Researcher: The target is a bacteriophage protein from Hyphomicrobium, or possibly one domain of it.

Target sequence: MAIYATSQSLPGGKTKGPGASTQEVVIPFIVAVSTAMIDNANDEVGLAWVPKGFMPTGIVFNTTDMDSSTGLLWDVGDDGDEDRLIAAFSGQAAGTSQTLRDVGLLYKYTARTLIKAYVNTAATTGVAGTLKGVLKGIVDEDYDTTPLVAA

Starting minibinder: SMREFLLESEEGREIVELLRRILSEEEFEEIMRILETAKSDSELNIKVQEIFGERFSAKENAIILAMVWELFRLSGKSSDPMPEELRRLFEEFR

Here is the predicted structure of the unmutated complex.
Amino acid sequence: MAIYATSQSLPGGKTKGPGASTQEVVIPFIVAVSTAMIDNANDEVGLAWVPKGFMPTGIVFNTTDMDSSTGLLWDVGDDGDEDRLIAAFSGQAAGTSQTLRDVGLLYKYTARTLIKAYVNTAATTGVAGTLKGVLKGIVDEDYDTTPLVAA
Amino acid sequence: SMREFLLESEEGREIVELLRRILSEEEFEEIMRILETAKSDSELNIKVQEIFGERFSAKENAIILAMVWELFRLSGKSSDPMPEELRRLFEEFR
């Protein structure tokens, strides 16, 4: 049975971990979406800027019903990985996702980055609407996630 | 010019004047350039958001985008009406 300890619980550990001293930031967004913004796969809608060192801990992503037929799917991420935060969330009915993808959790942005919604699948019968929600995370360039394991 | 066209209506003048009070001269001139050159609503959205620094709250960003979108619509480059939620935010901003 292995015993794991944080850097703060071991002799010689850090006095305070960077994450413990860093307040969680909440970055809200509200963005209008026209029908022209959902007619083609790979169309982009900017949501909000995250600062350098931002590490996501949560997301709330709400969409209005933007496809009166079927088709529209949203990805949420960035130019490096378009679905890093949310993959293939339906825009075919009003709804909210609160599930951050595991690959996005604590992913550290190395530069100021615009988080975007990407059209994964175009709307069949587009209806203008709104994307809104929040991006939650910590901002910490010194956060050490390497576990300390006694030799 | 786009600027001259937008100043011909009362609504255009009001929005341009609001933007000049909120934005730096550099930001405002870039917005005018984007309004002239953007070829789609998506391009407008992305390029306008690239100007936003950390000086604006998310509500302020949404309102600025709504104002710029309305100018884009007034110029004939977009036909979709502004969604009601954002129209309401814009009207409350005054």

All structures and binding effects here come from computation rather than measurement. What happens when the binder's Gln49, in helix 4, changes to Leu?

Modeller: Predicted binding is improved, and this variant becomes the running best. Gln49 hydrogen-bonds to the backbone of target Gly46 and lies against Gly46 and Leu114. Leucine gives up that bond and the Leu114 contact, but keeps the Gly46 packing and a backbone hydrogen bond to target Trp49. This largely nonpolar patch may suit a hydrocarbon side chain better than an amide.

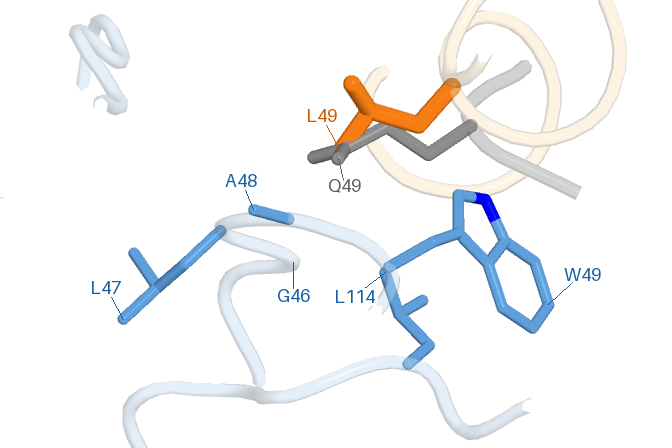
Gln49 to Leu near target Gly46, Trp49 and Leu114, with the old side chain gray, the new one orange and target residues blue. The close-ups each come from a single predicted structure, whose polar contacts are dashed; the discussion ignores those that don't recur across predictions.

Researcher: And the binder's Leu65 to Gln, in helix 5?

Modeller: It scores above the running best and is kept. Leu65 has no lasting contact with the target, whereas glutamine hydrogen-bonds to the backbone of target Ile30 and Ala32. Its amide can both donate and accept, which probably suits the free backbone groups of that strand. Binder Leu49 also gains contact with target Leu47.

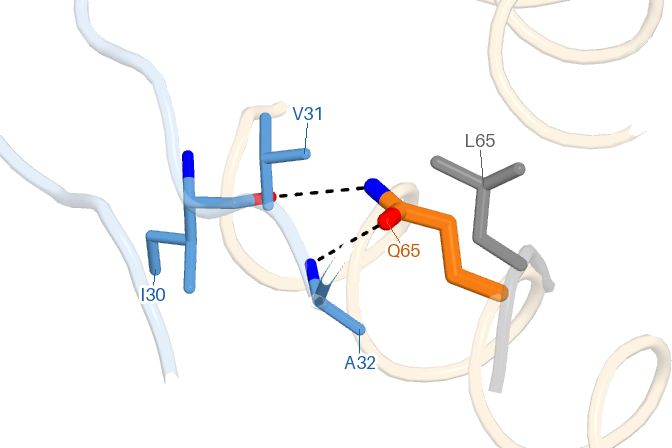
Leu65 to Gln beside target Ile30, Val31 and Ala32.

Researcher: What about Asp41 to Pro, in binder helix 4?

Modeller: That is expected to help, so it carries forward. Aspartate hydrogen-bonds to target Ser34 and rests against Ser34 and Met37. Proline loses the bond and sits against target Ala36 and Met37. Replacing a charge with a nonpolar group beside these hydrophobic residues plausibly outweighs the loss.

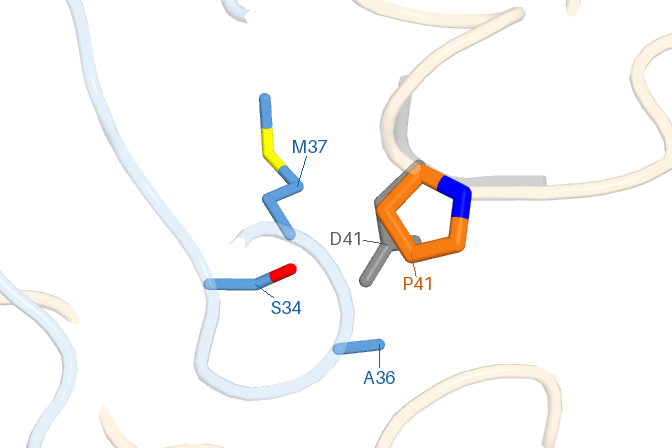
Asp41 to Pro near target Ser34, Ala36 and Met37.

Researcher: Suppose the binder takes Ala58 to Val in helix 5, with Glu85 to Arg in helix 6.

Modeller: Predicted binding is reduced, and both are dropped. Valine adds target Ile30 to alanine's contacts with Pro28 and Phe29. Arginine replaces a salt bridge to target Lys132 with a nearby like charge, and binder Leu86 loses contact with target Ala32. Repulsion or crowding could be responsible, but the pair doesn't separate them.

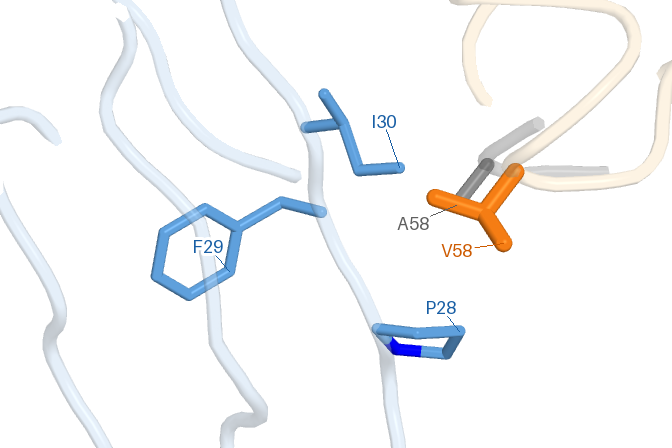
Ala58 to Val beside target Pro28, Phe29 and Ile30.

Researcher: How does the binder fare with Pro41 to Met and Glu85 to Asp?

Modeller: Predicted binding is essentially unchanged, so neither is kept. Methionine retains target Met37 and touches Ser34 in place of Ala36. The shorter aspartate keeps the salt bridge to target Lys132, though not the packing. Each substitution preserves the general chemistry of its position, which may explain the tie.

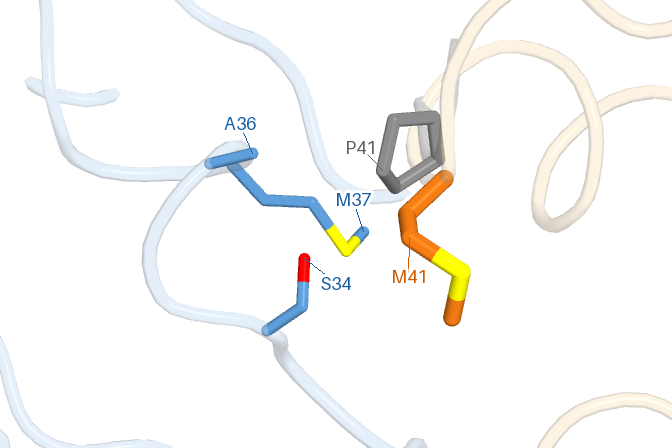
Pro41 to Met near target Ser34, Ala36 and Met37.

Researcher: And Ala58 to Pro together with Glu85 to Arg in the binder?

Modeller: This variant scores far below the running best and is discarded. It has no reliably predicted placement on the target, so there are no new contacts to read. Proline could disturb helix 5 where alanine meets target Pro28 and Phe29, and arginine could repel target Lys132, but both are inferences.

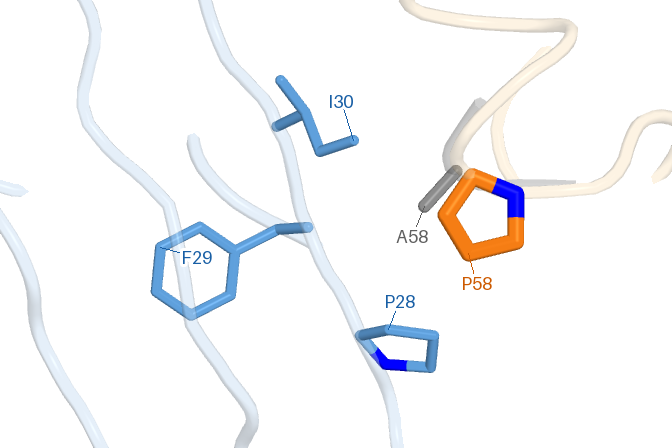
Ala58 to Pro, laid onto the earlier design's pose, near target Pro28, Phe29 and Ile30.

Researcher: What comes of Ser42 to Ala in binder helix 4, plus Leu86 to His in helix 6?

Modeller: Together they are expected to help, and both join the running best. Alanine loses serine's hydrogen bond to the backbone of target Glu44 and only grazes Glu44 and Met37. Where leucine touches just target Ala32, histidine lies against Ile30, Val31, Ala32 and Thr130, hydrogen-bonding to Thr130 and the Ala32 backbone. A ring that both packs and bonds seems well matched to these strands, though neither substitution is tested alone.

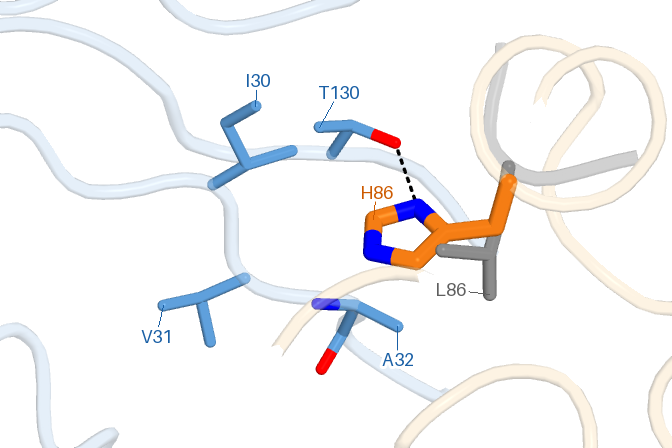
Leu86 to His among target Ile30, Val31, Ala32 and Thr130.

Researcher: What does Lys59 to Arg do, in binder helix 5?

Modeller: It scores level with the running best and isn't adopted. Both side chains are long and positive, and both merely brush target Ile30, so the interface changes little.

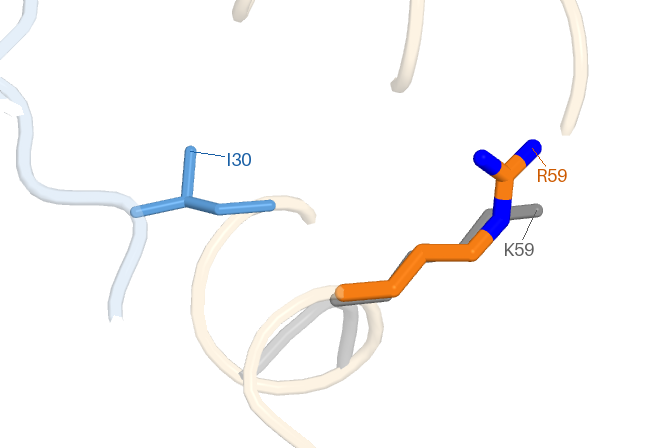
Lys59 to Arg near target Ile30.

Researcher: And Lys59 to Arg combined with Ser78 to Leu, in a binder loop?

Modeller: Predicted binding is improved, and both are carried forward. Arg59 still only brushes target Ile30. Ser78 makes no persistent contact, and leucine just reaches target Ser34. Since arginine alone is neutral, the gain probably comes from leucine or the combination, but such faint contacts don't explain it.

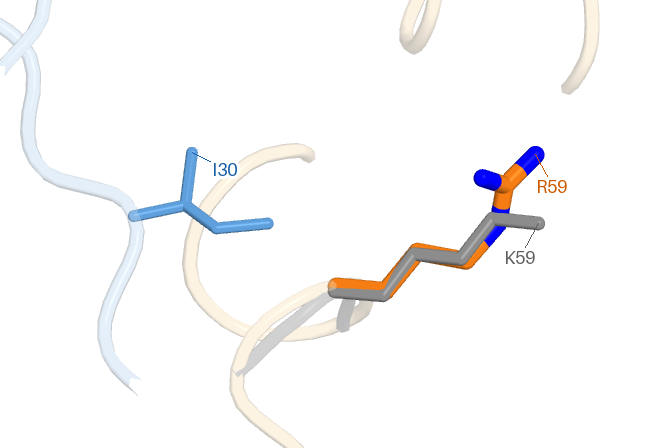
Lys59 to Arg, from the paired variant, near target Ile30.

Researcher: How about the binder's Glu85 to Tyr?

Modeller: There is no clear change in predicted binding, so Glu85 stays. Tyrosine gives up the salt bridge to target Lys132 and spreads its ring over Ile30, Thr130 and Lys132. The broader packing may make up for the lost charge pair.

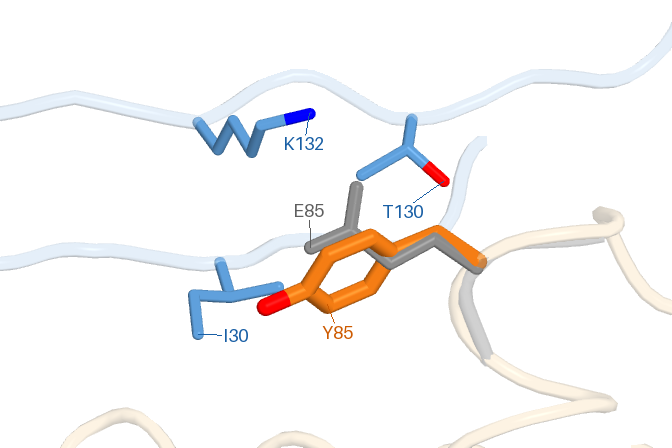
Glu85 to Tyr near target Ile30, Thr130 and Lys132.

Researcher: And Pro41 to Phe on the binder?

Modeller: The variant scores about the same, and proline remains. In the running best, proline touches target Ser34, Ala36 and Met37, while phenylalanine touches Ala32 and Met37. Every nonpolar residue tried here keeps Met37, suggesting that hydrophobic character matters more than exact shape.

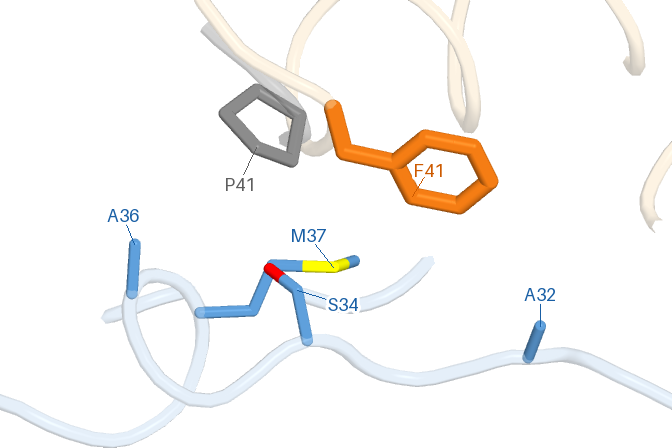
Pro41 to Phe near target Ala32, Ser34, Ala36 and Met37.

Researcher: What if Trp69, in binder helix 5, changes to Tyr?

Modeller: That is expected to hurt, so tryptophan stays. Its double ring covers target Ala32, Val33, Ser34 and Ala128, whereas tyrosine reaches only Ala32 and Ser34. The smaller ring probably leaves part of this surface uncovered.

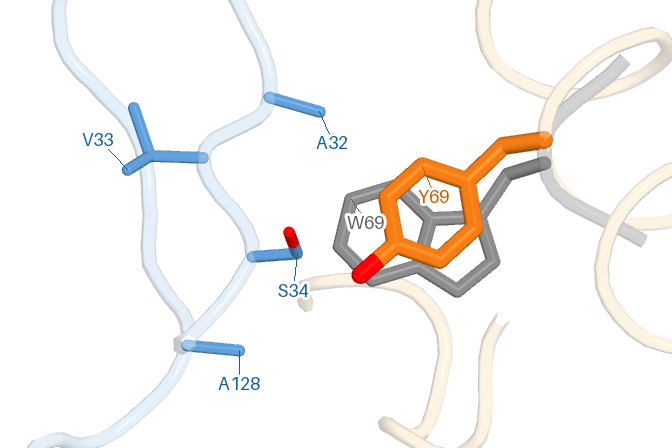
Trp69 to Tyr beside target Ala32, Val33, Ser34 and Ala128.

Researcher: And Glu50 to Thr, in binder helix 4?

Modeller: Predicted binding is about unchanged, and the substitution isn't kept. Either residue only skims target Trp49 and Arg112, so glutamate's charge appears to contribute little.

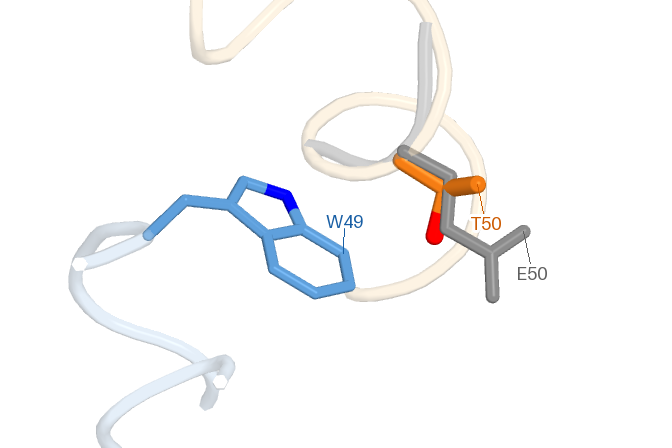
Glu50 to Thr near target Trp49.

Researcher: What about the binder's Ala58 to Lys?

Modeller: Predicted binding is greatly reduced, so alanine stays. In the running best it nestles against target Pro28, Phe29 and Ile30, but with lysine no dependable bound arrangement emerges. A long, charged side chain probably cannot fit this close hydrophobic contact. Every variant replacing Ala58 fares worse, though only this one changes it alone.

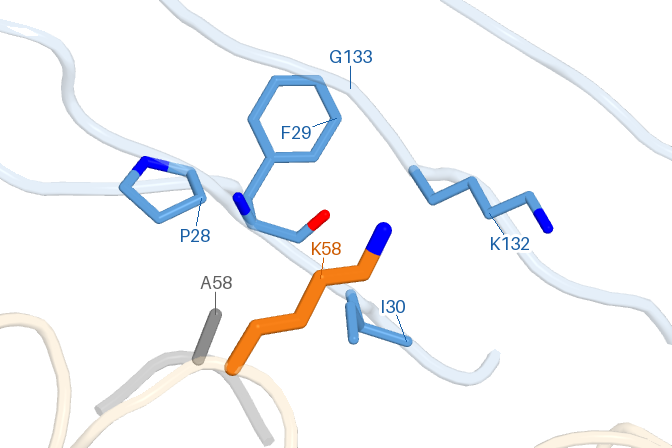
Ala58 to Lys, laid onto the earlier design's pose, near target Pro28, Phe29, Ile30 and Lys132.

Researcher: How does Leu49 to Thr in the binder compare?

Modeller: It scores below the running best and is set aside. Threonine keeps the Gly46 contact and the backbone hydrogen bond to target Trp49, but lacks leucine's contact with target Leu47. With glutamine also trailing leucine, the position seems to favor a sizeable nonpolar side chain.

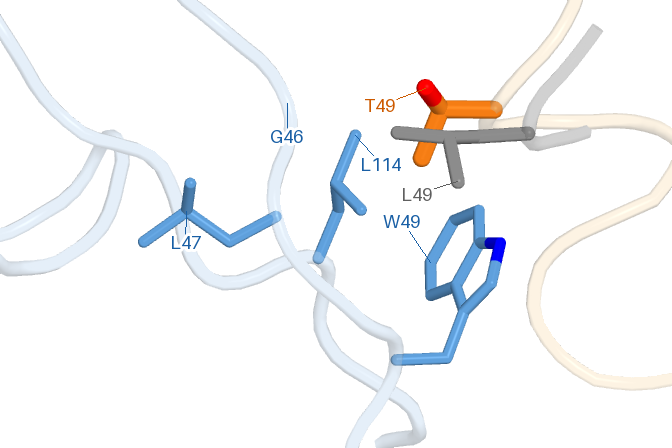
Leu49 to Thr near target Gly46, Leu47, Trp49 and Leu114.

Researcher: And Asp80 to Ala, in the binder loop?

Modeller: The substitution is expected to hurt, and Asp80 is retained. Aspartate hydrogen-bonds to both the side chain and backbone of target Thr35 while resting against Ser34, Thr35 and Ala128. Alanine holds none of these contacts, so the loop likely loses an anchor.

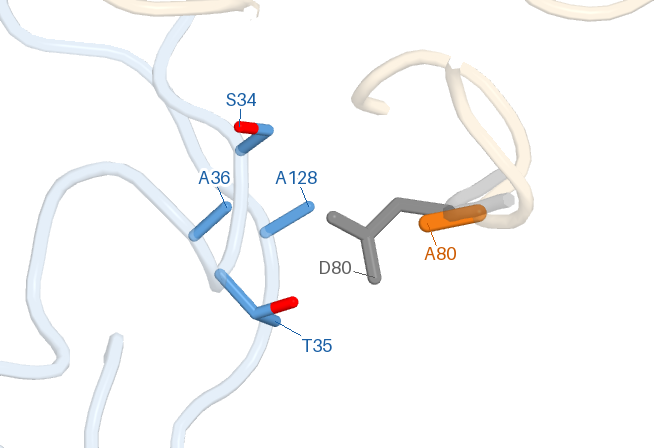
Asp80 to Ala near target Ser34, Thr35, Ala36 and Ala128.

Researcher: What happens with Ala42 to Leu and Glu50 to Tyr, both in binder helix 4?

Modeller: The pair scores far below the running best, and neither is kept. Leucine presses against target Met37 and Glu44, and tyrosine against target Trp49, where the old residues make only glancing contact. Binder Pro41 loses contact with target Ala36. The added bulk might displace the helix, but the contacts don't explain so large a drop or show which substitution causes it.

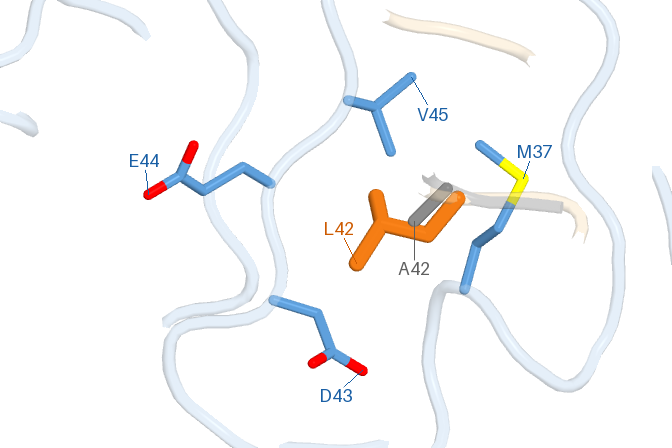
Ala42 to Leu near target Met37, Asp43, Glu44 and Val45.

Researcher: Which design is best overall?

Modeller: The one combining Asp41 to Pro, Ser42 to Ala, Gln49 to Leu, Lys59 to Arg, Leu65 to Gln, Ser78 to Leu and Leu86 to His. It scores far above the starting design, with a confidently predicted interface.

Final sequence: SMREFLLESEEGREIVELLRRILSEEEFEEIMRILETAKSPAELNIKVLEIFGERFSARENAIIQAMVWELFRLSGKLSDPMPEEHRRLFEEFR

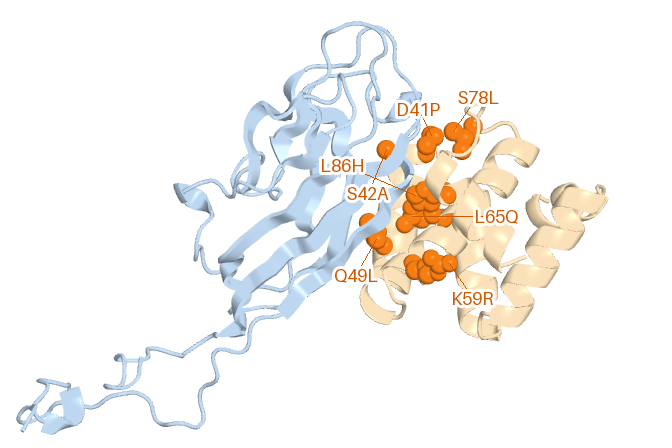
The whole final complex, with the target pale blue, the binder pale orange and side chains that differ from the start as orange spheres.

Researcher: So what does this target want from a binder?

Modeller: The predictions favor close packing and hydrogen bonding along target Pro28 to Met37. On the binder, that means a small Ala58 against target Pro28 to Ile30, Gln65 bonding to the strand backbone, a broad Trp69 over target Ala32 to Ser34, and Asp80 holding target Thr35. His86, gained alongside Ala42, adds packing and bonds at target Ala32 and Thr130. Binder position 41 prefers a nonpolar residue against target Met37, and position 49 prefers leucine beside target Gly46 and Leu47. Binder Asn45, Glu54, Ala62 and Pro83 also make contact but are never varied.

Facing target Lys132, binder position 85 appears to accept an acid or tyrosine. The predictions argue against lysine at binder position 58, trimming Leu49, Trp69 or Asp80, and enlarging positions 42 and 50 together. They also disfavor valine or proline at 58 paired with arginine at 85, without settling how the blame divides.